A protein face built from helices and strands poses a mixed chemical problem. A binder has to cover nonpolar side chains with groups of matching shape, while giving nearby charges and backbone groups partners in exchange for the water they lose. Here that face belongs to a DUF1330 domain-containing protein from Pseudomonadota, and the binder is a nanobody of 116 residues.

Target sequence: MSAYVIVEITDKDEAAKATYAKAAMSVVESFGGIFVARGPVSVLHGAGTFERGLVIEFADREAALTWYNSPEYQALIEGRDIAFDSRFVLIG

Starting nanobody: EVQLVESGGGLVQPGRSLTLSCAASGFSVSNLGMGWYRQAPGKQRELVAAIRGSRIKYADSVKGRFTISRDNAKNSIYLQMNSLRPEDTALYYCAAENFFGDYDYWGQGTQVTVSS

A model of the two together, with the target as the first chain:
């Protein structure tokens, strides 16, 4: 059954953002992730301050965790946290 | 490295057809929103057609005449342009979304000229 990683972000640093975006796209793709939604965030209910969101589909929960915990993705996290405030959650 | 290379432009008479191609490398065309934009001399670049997953959008001025398609095996998108008019004359760009959904990747463009 498909699993979904929900990502919400607010930009902090443009240079770090550009660097992360290029590298992160390649890593997500190499682990079979598919971007099924992207766009601005509007809060319908609940607390939230993030400005943009995206949804990444993986074949199952194990595939999503393998991507997130991979050496390839983990190496990007320092740059990610310079580039954005972010929240990653896994559904599925 | 993400690269987009357009081809298929040319000089054609009104009422004729052309097919534009955009070959992508550095990512899978199925994984990003992609589109065709055009810019006529002295005008701003405008959206012609976009494809994201199974969703397709066209500019009103080209609906019914142009068709965007994607070929995952060739890692390419296409723009079939039928019933061409002089106002379709422009430099046509292939574009792709970055990780955040902004169109940051652009080809060099392919010229389409429609004149009698």
């Amino acid at each position: 059954m498909s699993a979904y990683v929900i990502v919400e972000i607010t930009d902090k640093d443009e240079a770090a953002k550009a660097t992360y975006a290029k590298a992160a796209m390649s890593v997500v793709e190499s682990f079979g992730g598919i971007f099924v939604a992207r766009g601005p965030v509007s809060v319908l209910h609940g607390a939230g301050t993030f400005e943009r969101g995206l949804v990444i589909e993986f074949a199952d929960r194990e595939a999503a965790l393998t991507w997130y915990n991979s050496p390839e993705y983990q190496a990007l996290i320092e740059g990610r946290d310079i580039a954005f405030d972010s929240r990653f959650v896994l559904i599925g | 490295e993400v690269q987009l290379v357009e081809s298929g432009g040319g000089l054609v008479q009104p009422g004729r057809s052309l097919t534009l191609s955009c070959a992508a490398s550095g990512f899978s065309v199925s994984n990003l929103g992609m589109g065709w934009y055009r810019q006529a001399p002295g005008k701003q670049r405008e959206l012609v057609a976009a494809i994201r997953g199974s969703r397709i959008k066209y500019a009103d001025s080209v609906k019914g005449r142009f068709t965007i398609s994607r070929d995952n095996a060739k890692n390419s998108i296409y723009l079939q342009m039928n019933s061409l008019r002089p106002e379709d004359t422009a430099l046509y760009y292939c574009a792709a979304e970055n990780f955040f959904g902004d169109y940051d990747y652009w080809g060099q463009g392919t010229q389409v000229t429609v004149s009698s």

Every structure and every judgment of binding here comes from computation, not from measurement. Numbering runs sequentially along each chain and follows no antibody scheme. Each mutant is made from the best design so far, called the parent, and compared with it. The starting nanobody has no reliable placement on the target.

G101L, in CDR3, outperforms the starting design in silico. The new Leu101 rests against Lys17 and Ala21 on a target helix, and its backbone hydrogen-bonds to target Arg38. Replacing glycine adds nonpolar surface and limits backbone freedom, either of which may help the loop settle. This mutant becomes the parent.

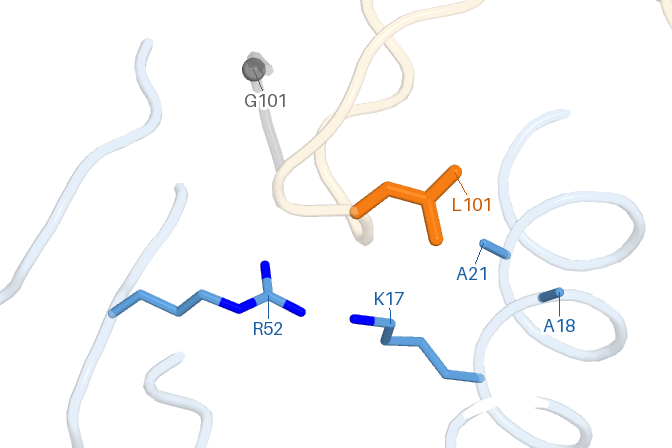
G101L is shown with the old binder laid onto the new pose, the old residue in gray, the new side chain in orange and target Lys17, Ala18, Ala21 and Arg52 in blue. The close-ups each come from a single predicted structure, whose polar contacts are dashed; the text follows the consensus of the predictions, so the two can differ.

R52I with L101Q scores far below the parent. The binder's Arg52, in CDR2, only grazes target Phe35 and Val36 in the parent, whereas Leu101 lies against the helix. The mutant has no dependable pose. A polar amide is plausibly a poor substitute for leucine beside target Ala21, but the two substitutions are not separated here.

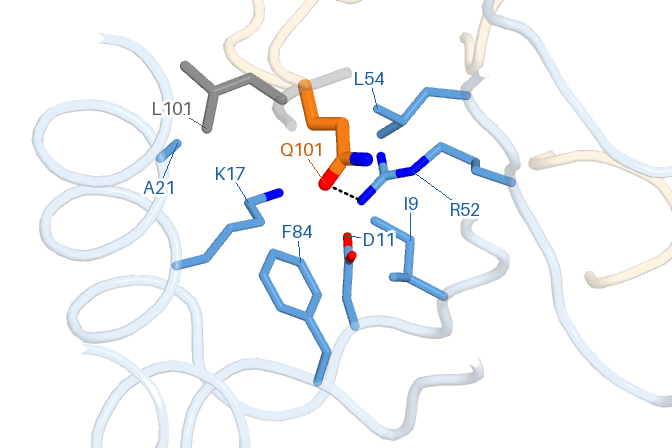
L101Q is shown with target residues including Asp11, Lys17, Ala21 and Arg52.

The CDR1 pair S28N and V29N ranks worse. Neither original residue holds a steady contact with the target, yet the mutant's placement becomes uncertain. Lost contacts do not explain this, although Val29 may help support the loop from within.

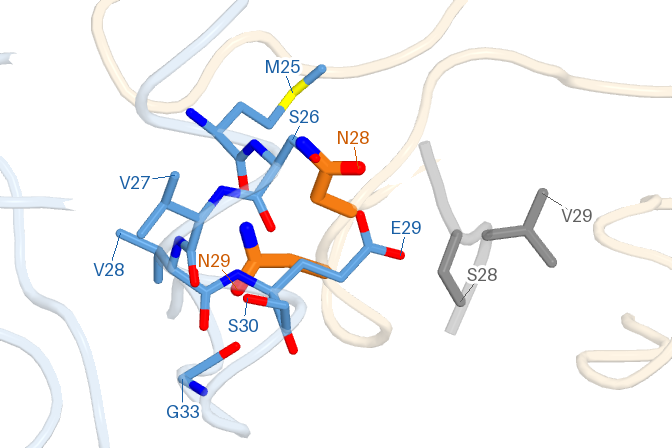
S28N and V29N are laid onto the parent's pose, near target Met25, Ser26, Val28 and Glu29.

R52L ranks about level with the parent and is not kept. The binder's arginine brushes target Phe35 and Val36, and leucine brushes only Phe35. Since this position tolerates an aliphatic side chain, L101Q looks the likelier cause of the earlier large drop, though isoleucine need not behave like leucine.

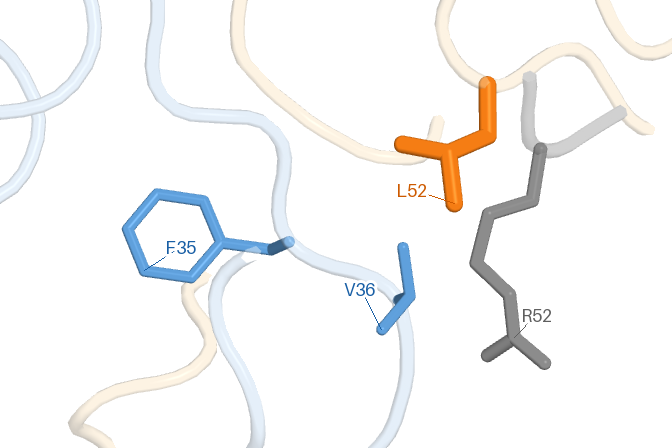
The binder's R52L substitution is shown beside target Phe35 and Val36.

L101F underperforms in silico by a wide margin. Leucine's fit against target Lys17 and Ala21 gives way to a complex that cannot be placed with confidence. Both side chains are hydrophobic, so shape probably matters: a rigid ring may not sit where a smaller, branched group does.

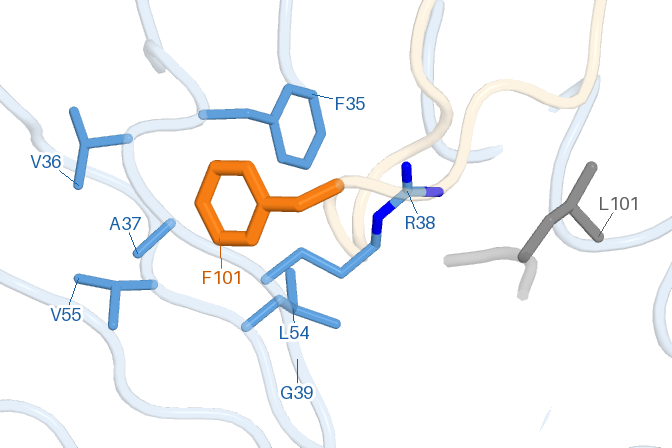
L101F is laid onto the parent's pose, with target residues including Phe35, Ala37, Arg38 and Leu54.

With N31S, the design ranks lower. Asn31 in CDR1 makes only glancing contact with target Glu29, and the serine mutant has no well-defined pose. So faint a contact does little to explain the decline.

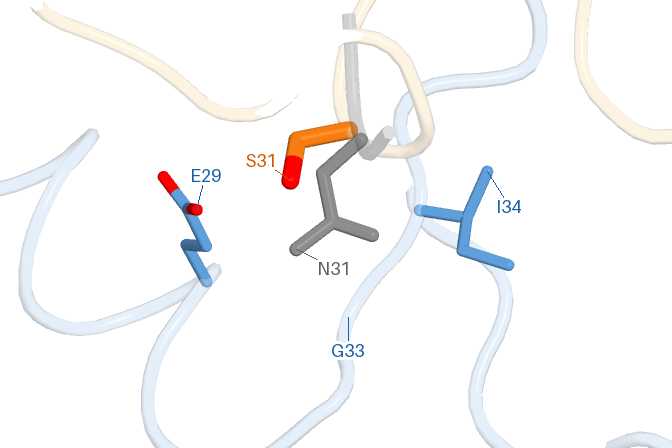
N31S is shown with target Glu29, Gly33 and Ile34.

Y105W, at the end of CDR3, scores below the parent. Tyr105 has no persistent target contact, and with tryptophan the docking becomes unreliable. The effect may be indirect, through the way the base of the loop sits on the nanobody.

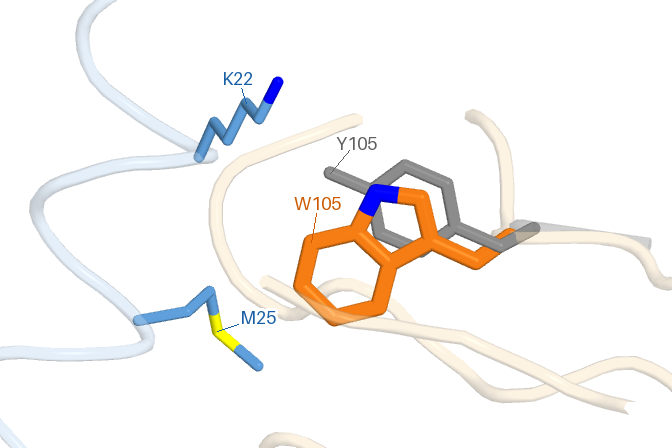
Y105W is shown with target Lys22 and Met25.

F100W scores above the parent. Phe100 already lies between the target's helix and sheet, touching Tyr20, Ala21, Ala24, Val28, Phe35 and Leu54. Tryptophan keeps all of these except Val28 and adds target Met25 and the strand residues Val7, Ile9, Ile56 and Phe88. The backbone hydrogen bond to target Arg52 remains. The larger indole appears to fill this hydrophobic pocket more completely, and Trp100 is carried forward with Leu101.

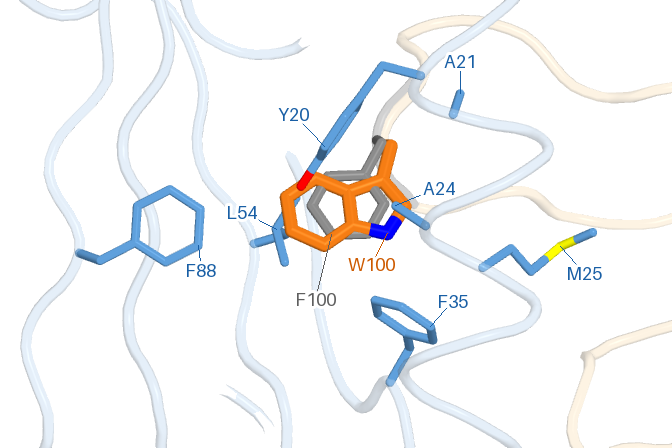
F100W is shown among target Tyr20, Ala21, Ala24, Met25, Phe35, Leu54 and Phe88.

Together, N31T and F99Y rank far better. In the parent, Asn31 simply leans on target Glu29. Thr31 hydrogen-bonds to that glutamate, lies against both it and target Phe35, and forms a backbone-to-backbone hydrogen bond with Phe35. Threonine's branched side chain favors an extended backbone, which could suit pairing with a strand. Tyr99 retains the phenylalanine's contacts with target Phe35, Ala37 and Arg38 and also reaches Leu54.

Nearby, the binder's Ser28 gains a backbone hydrogen bond to target Glu29, and its Leu32 moves from target Met25 to Phe35. The apparent costs are that binder Asn98 lets go of target Ala21 and binder Arg52 approaches the like charge of target Arg38. Neither substitution can be credited alone, and both enter the parent.

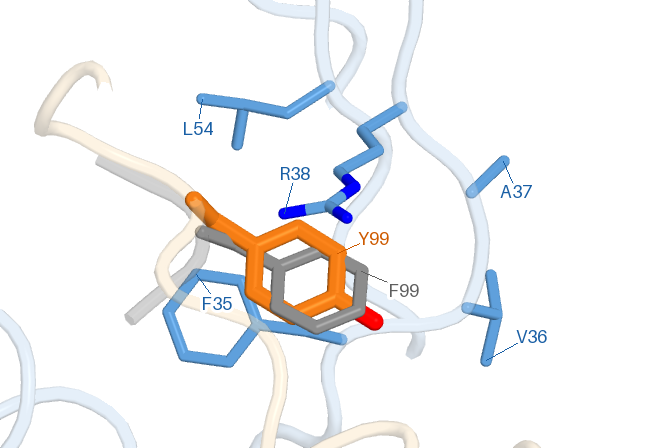
F99Y is shown with target Phe35, Val36, Ala37, Arg38 and Leu54.

G33N, in CDR1, ranks far lower. The binder's glycine skims target Phe35, and asparagine adds only a light touch on Val36. Larger changes appear in CDR3, where Asp102 stays against target Arg52 but loses its salt bridge, and Trp100 loses contact with target Phe84. A side chain at position 33 may disturb the neighboring loop while offering little in return.

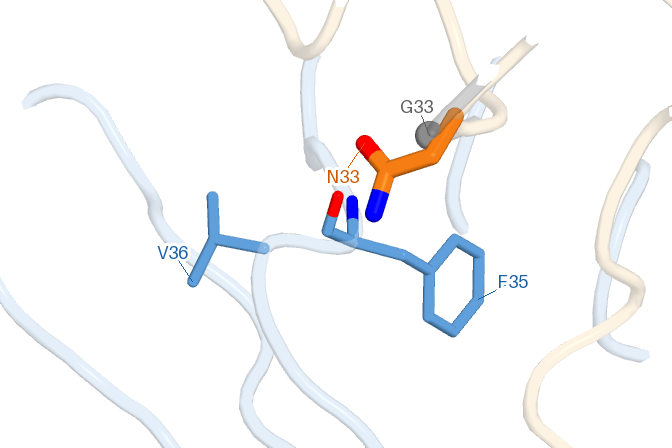
The binder's G33N substitution is shown beside target Phe35 and Val36.

Combining L32Y with G33N also scores far below the parent. The pose shifts, and in place of Leu32 resting on target Phe35, Tyr32 just reaches target Lys22 while Asn33 grazes Met25. Binder Ser28 and Thr31 lose their hydrogen bonds to target Glu29, and Phe27 leaves target Met25. New contacts from Thr31 to target Ser26 and from Asn98 to target Ala21 apparently cannot replace that CDR1 arrangement.

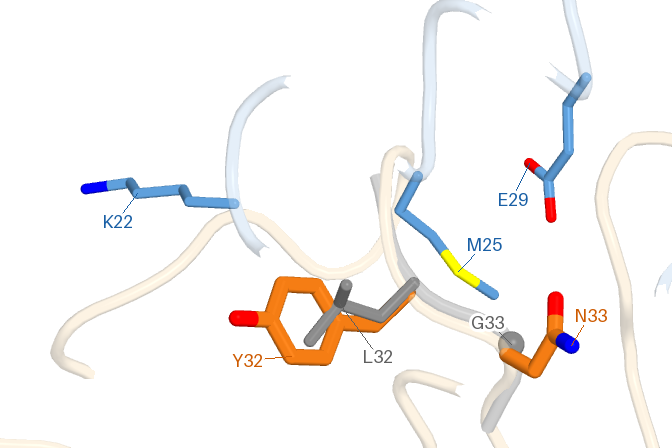
L32Y and G33N are shown with target Lys22, Met25 and Glu29, the old binder laid onto the new pose.

L32Y paired with Y103K underperforms in silico. Here Tyr32 keeps contact with target Phe35, lies against Met25 and hydrogen-bonds to the methionine's backbone. Lys103 brushes target Arg38, whereas Tyr103 has no steady partner. However, Thr31 loses its hydrogen bond to target Glu29, and Trp100 exchanges target Val7 and Phe84 for Ile56. A new hydrogen bond at the substituted residue can evidently come with costs elsewhere.

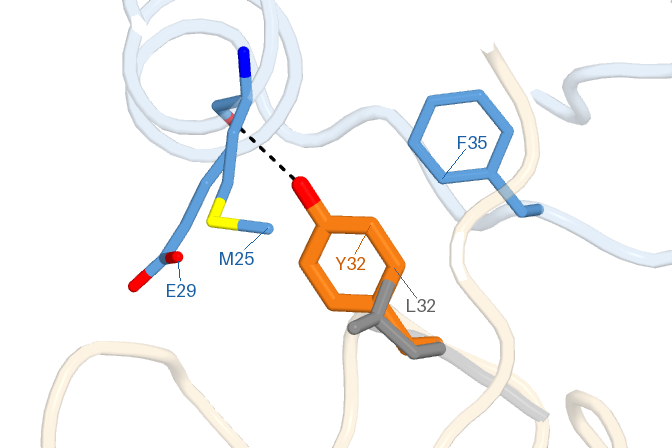
L32Y is shown with target Met25, Glu29 and Phe35.

G33N with N98D ranks worse than the parent. Asn33 now hydrogen-bonds to the backbone of target Phe35, but position 98 trades its backbone hydrogen bond to target Arg38 for faint contacts with Ala21, Met25 and Arg38. Although binder Arg55 gains a salt bridge to target Glu57, Ser28 and Thr31 lose their hydrogen bonds to target Glu29. The drop is smaller than with G33N alone, suggesting that Asp98 partly compensates in this setting.

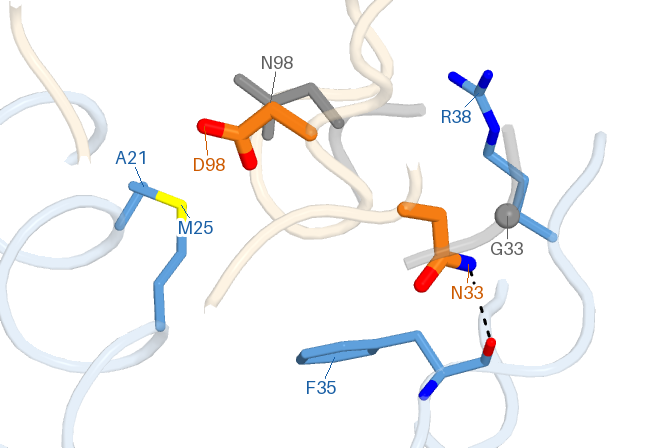
G33N and N98D are shown with target Ala21, Met25, Phe35 and Arg38.

On its own, L32Y ranks far worse. The nanobody shifts, and Tyr32 hardly reaches target Lys22 and Met25, giving up leucine's contact with Phe35. Thr31 loses its backbone pairing with target Phe35, and Ser28 its bond to target Glu29. Every mutant carrying Tyr32 loses some CDR1 hydrogen bonding, which suggests that the ring is hard to accommodate. The milder decline with Y103K present implies that lysine offsets part of the cost.

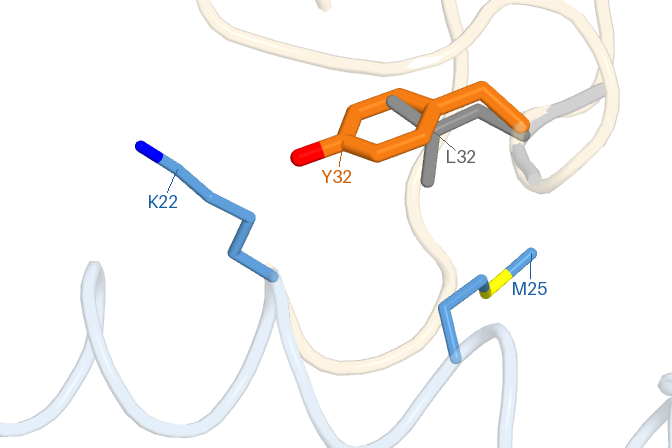
L32Y is shown near target Lys22 and Met25, with the old binder laid onto the new pose.

E97W scores far below the parent. Glu97 in CDR3 lies against target Arg38 and forms a salt bridge with it, while tryptophan makes only marginal contact with Arg38 and Met25. The pose moves, and the CDR1 hydrogen bonds to target Glu29 disappear. Both the lost charge and the added bulk probably contribute.

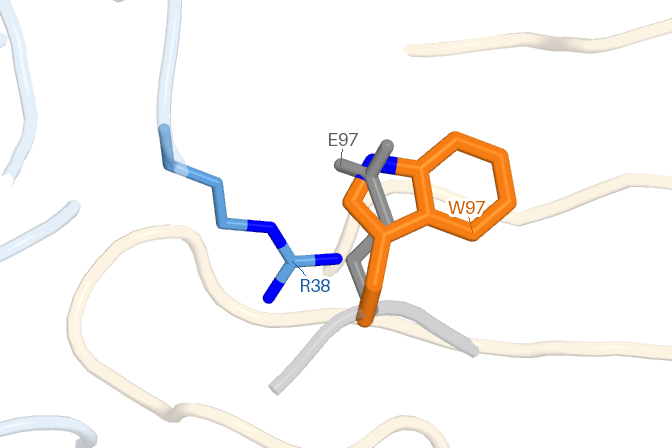
E97W is shown beside target Arg38, with the old binder laid onto the new pose.

K57D with Y103K outperforms the parent in silico. Neither position, in CDR2 and CDR3 respectively, touches the target steadily before or after, so direct contacts do not explain the gain. Binder Arg52 is no longer close to target Arg38, which may ease repulsion, but Asp102 loses a salt bridge to target Lys17 and Trp100 loses contact with target Phe84. Both substitutions are carried forward, with their separate contributions unresolved.

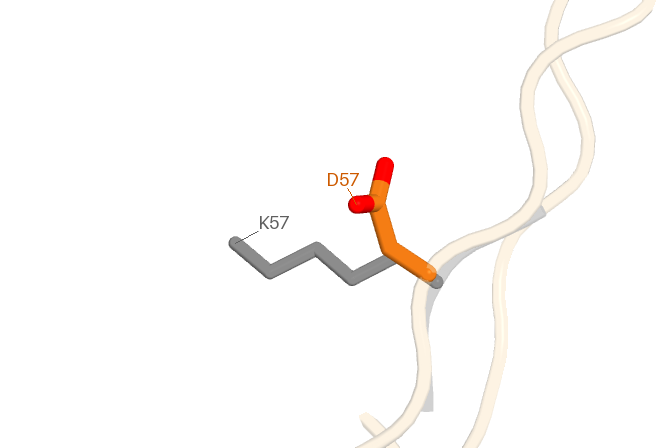
K57D is shown with no target residue close enough to be drawn.

T31W with W100Y ranks far lower than this new parent. Trp31 spreads over target Met25, Ser26 and Glu29 but lacks threonine's hydrogen bonds to Glu29 and Phe35, and binder Leu32 leaves Phe35. Tyr100 stays in the pocket and keeps the backbone bond to target Arg52, yet no longer reaches target Val7 or Phe88. Lost strand pairing, shallower filling of the pocket or both could account for the decline.

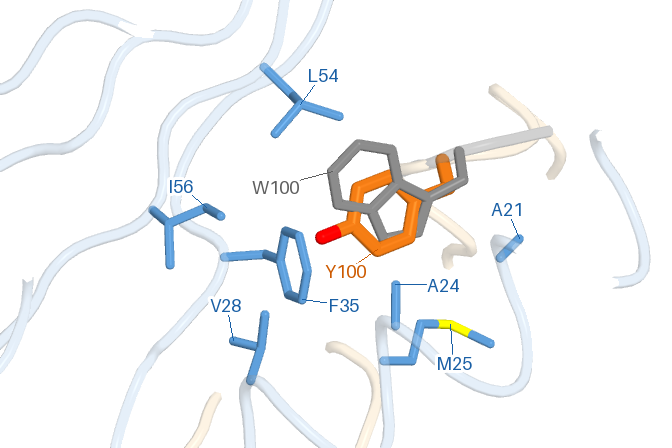
W100Y is shown among target Ala21, Ala24, Met25, Val28, Phe35, Leu54 and Ile56.

The best design overall carries N31T, K57D, F99Y, F100W, G101L and Y103K. It ranks far above the starting nanobody, and its interface is predicted with confidence.

Final nanobody: EVQLVESGGGLVQPGRSLTLSCAASGFSVSTLGMGWYRQAPGKQRELVAAIRGSRIDYADSVKGRFTISRDNAKNSIYLQMNSLRPEDTALYYCAAENYWLDKDYWGQGTQVTVSS

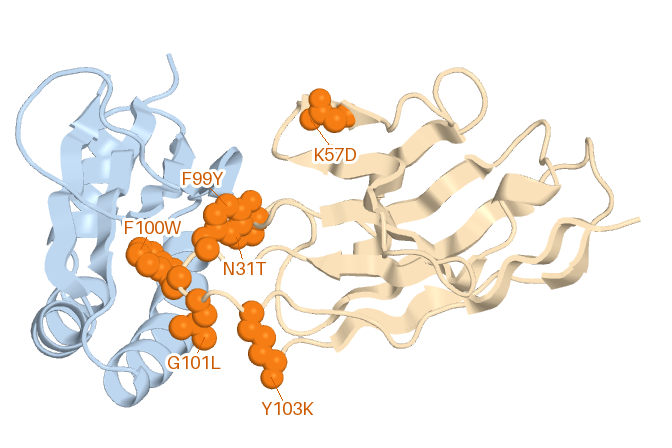
The whole final complex is shown with the target in pale blue, the binder in pale orange and the side chains that differ from the start as orange spheres.

The predictions favor a binder whose CDR3 fills the hydrophobic space between the target's helix and sheet. Tryptophan at 100 is central, contacting target Tyr20, Ala21, Ala24, Phe35 and Leu54 and reaching Val7 and Phe88. It is flanked by a branched aliphatic leucine at 101, against target Lys17, Ala18 and Ala21, and an aromatic ring at 99, over target Phe35, Ala37, Arg38 and Leu54. Acidic side chains suit the rim: Glu97 and Asp104 pair with target Arg38, and Asp102 pairs with target Arg52 despite lying near target Asp11.

In CDR1, the favored arrangement has Thr31 hydrogen-bonded to target Glu29 and the Phe35 backbone, Ser28 also bonded to Glu29, Phe27 against target Met25, and Leu32 against Phe35. The predictions disfavor phenylalanine at 101, tyrosine at 32, asparagine at 33, serine at 31, and tryptophan at 97 or 105. Added bulk improves predicted binding where there is room to receive it, but tends to cost more than it gains when it displaces these hydrogen bonds and salt bridges.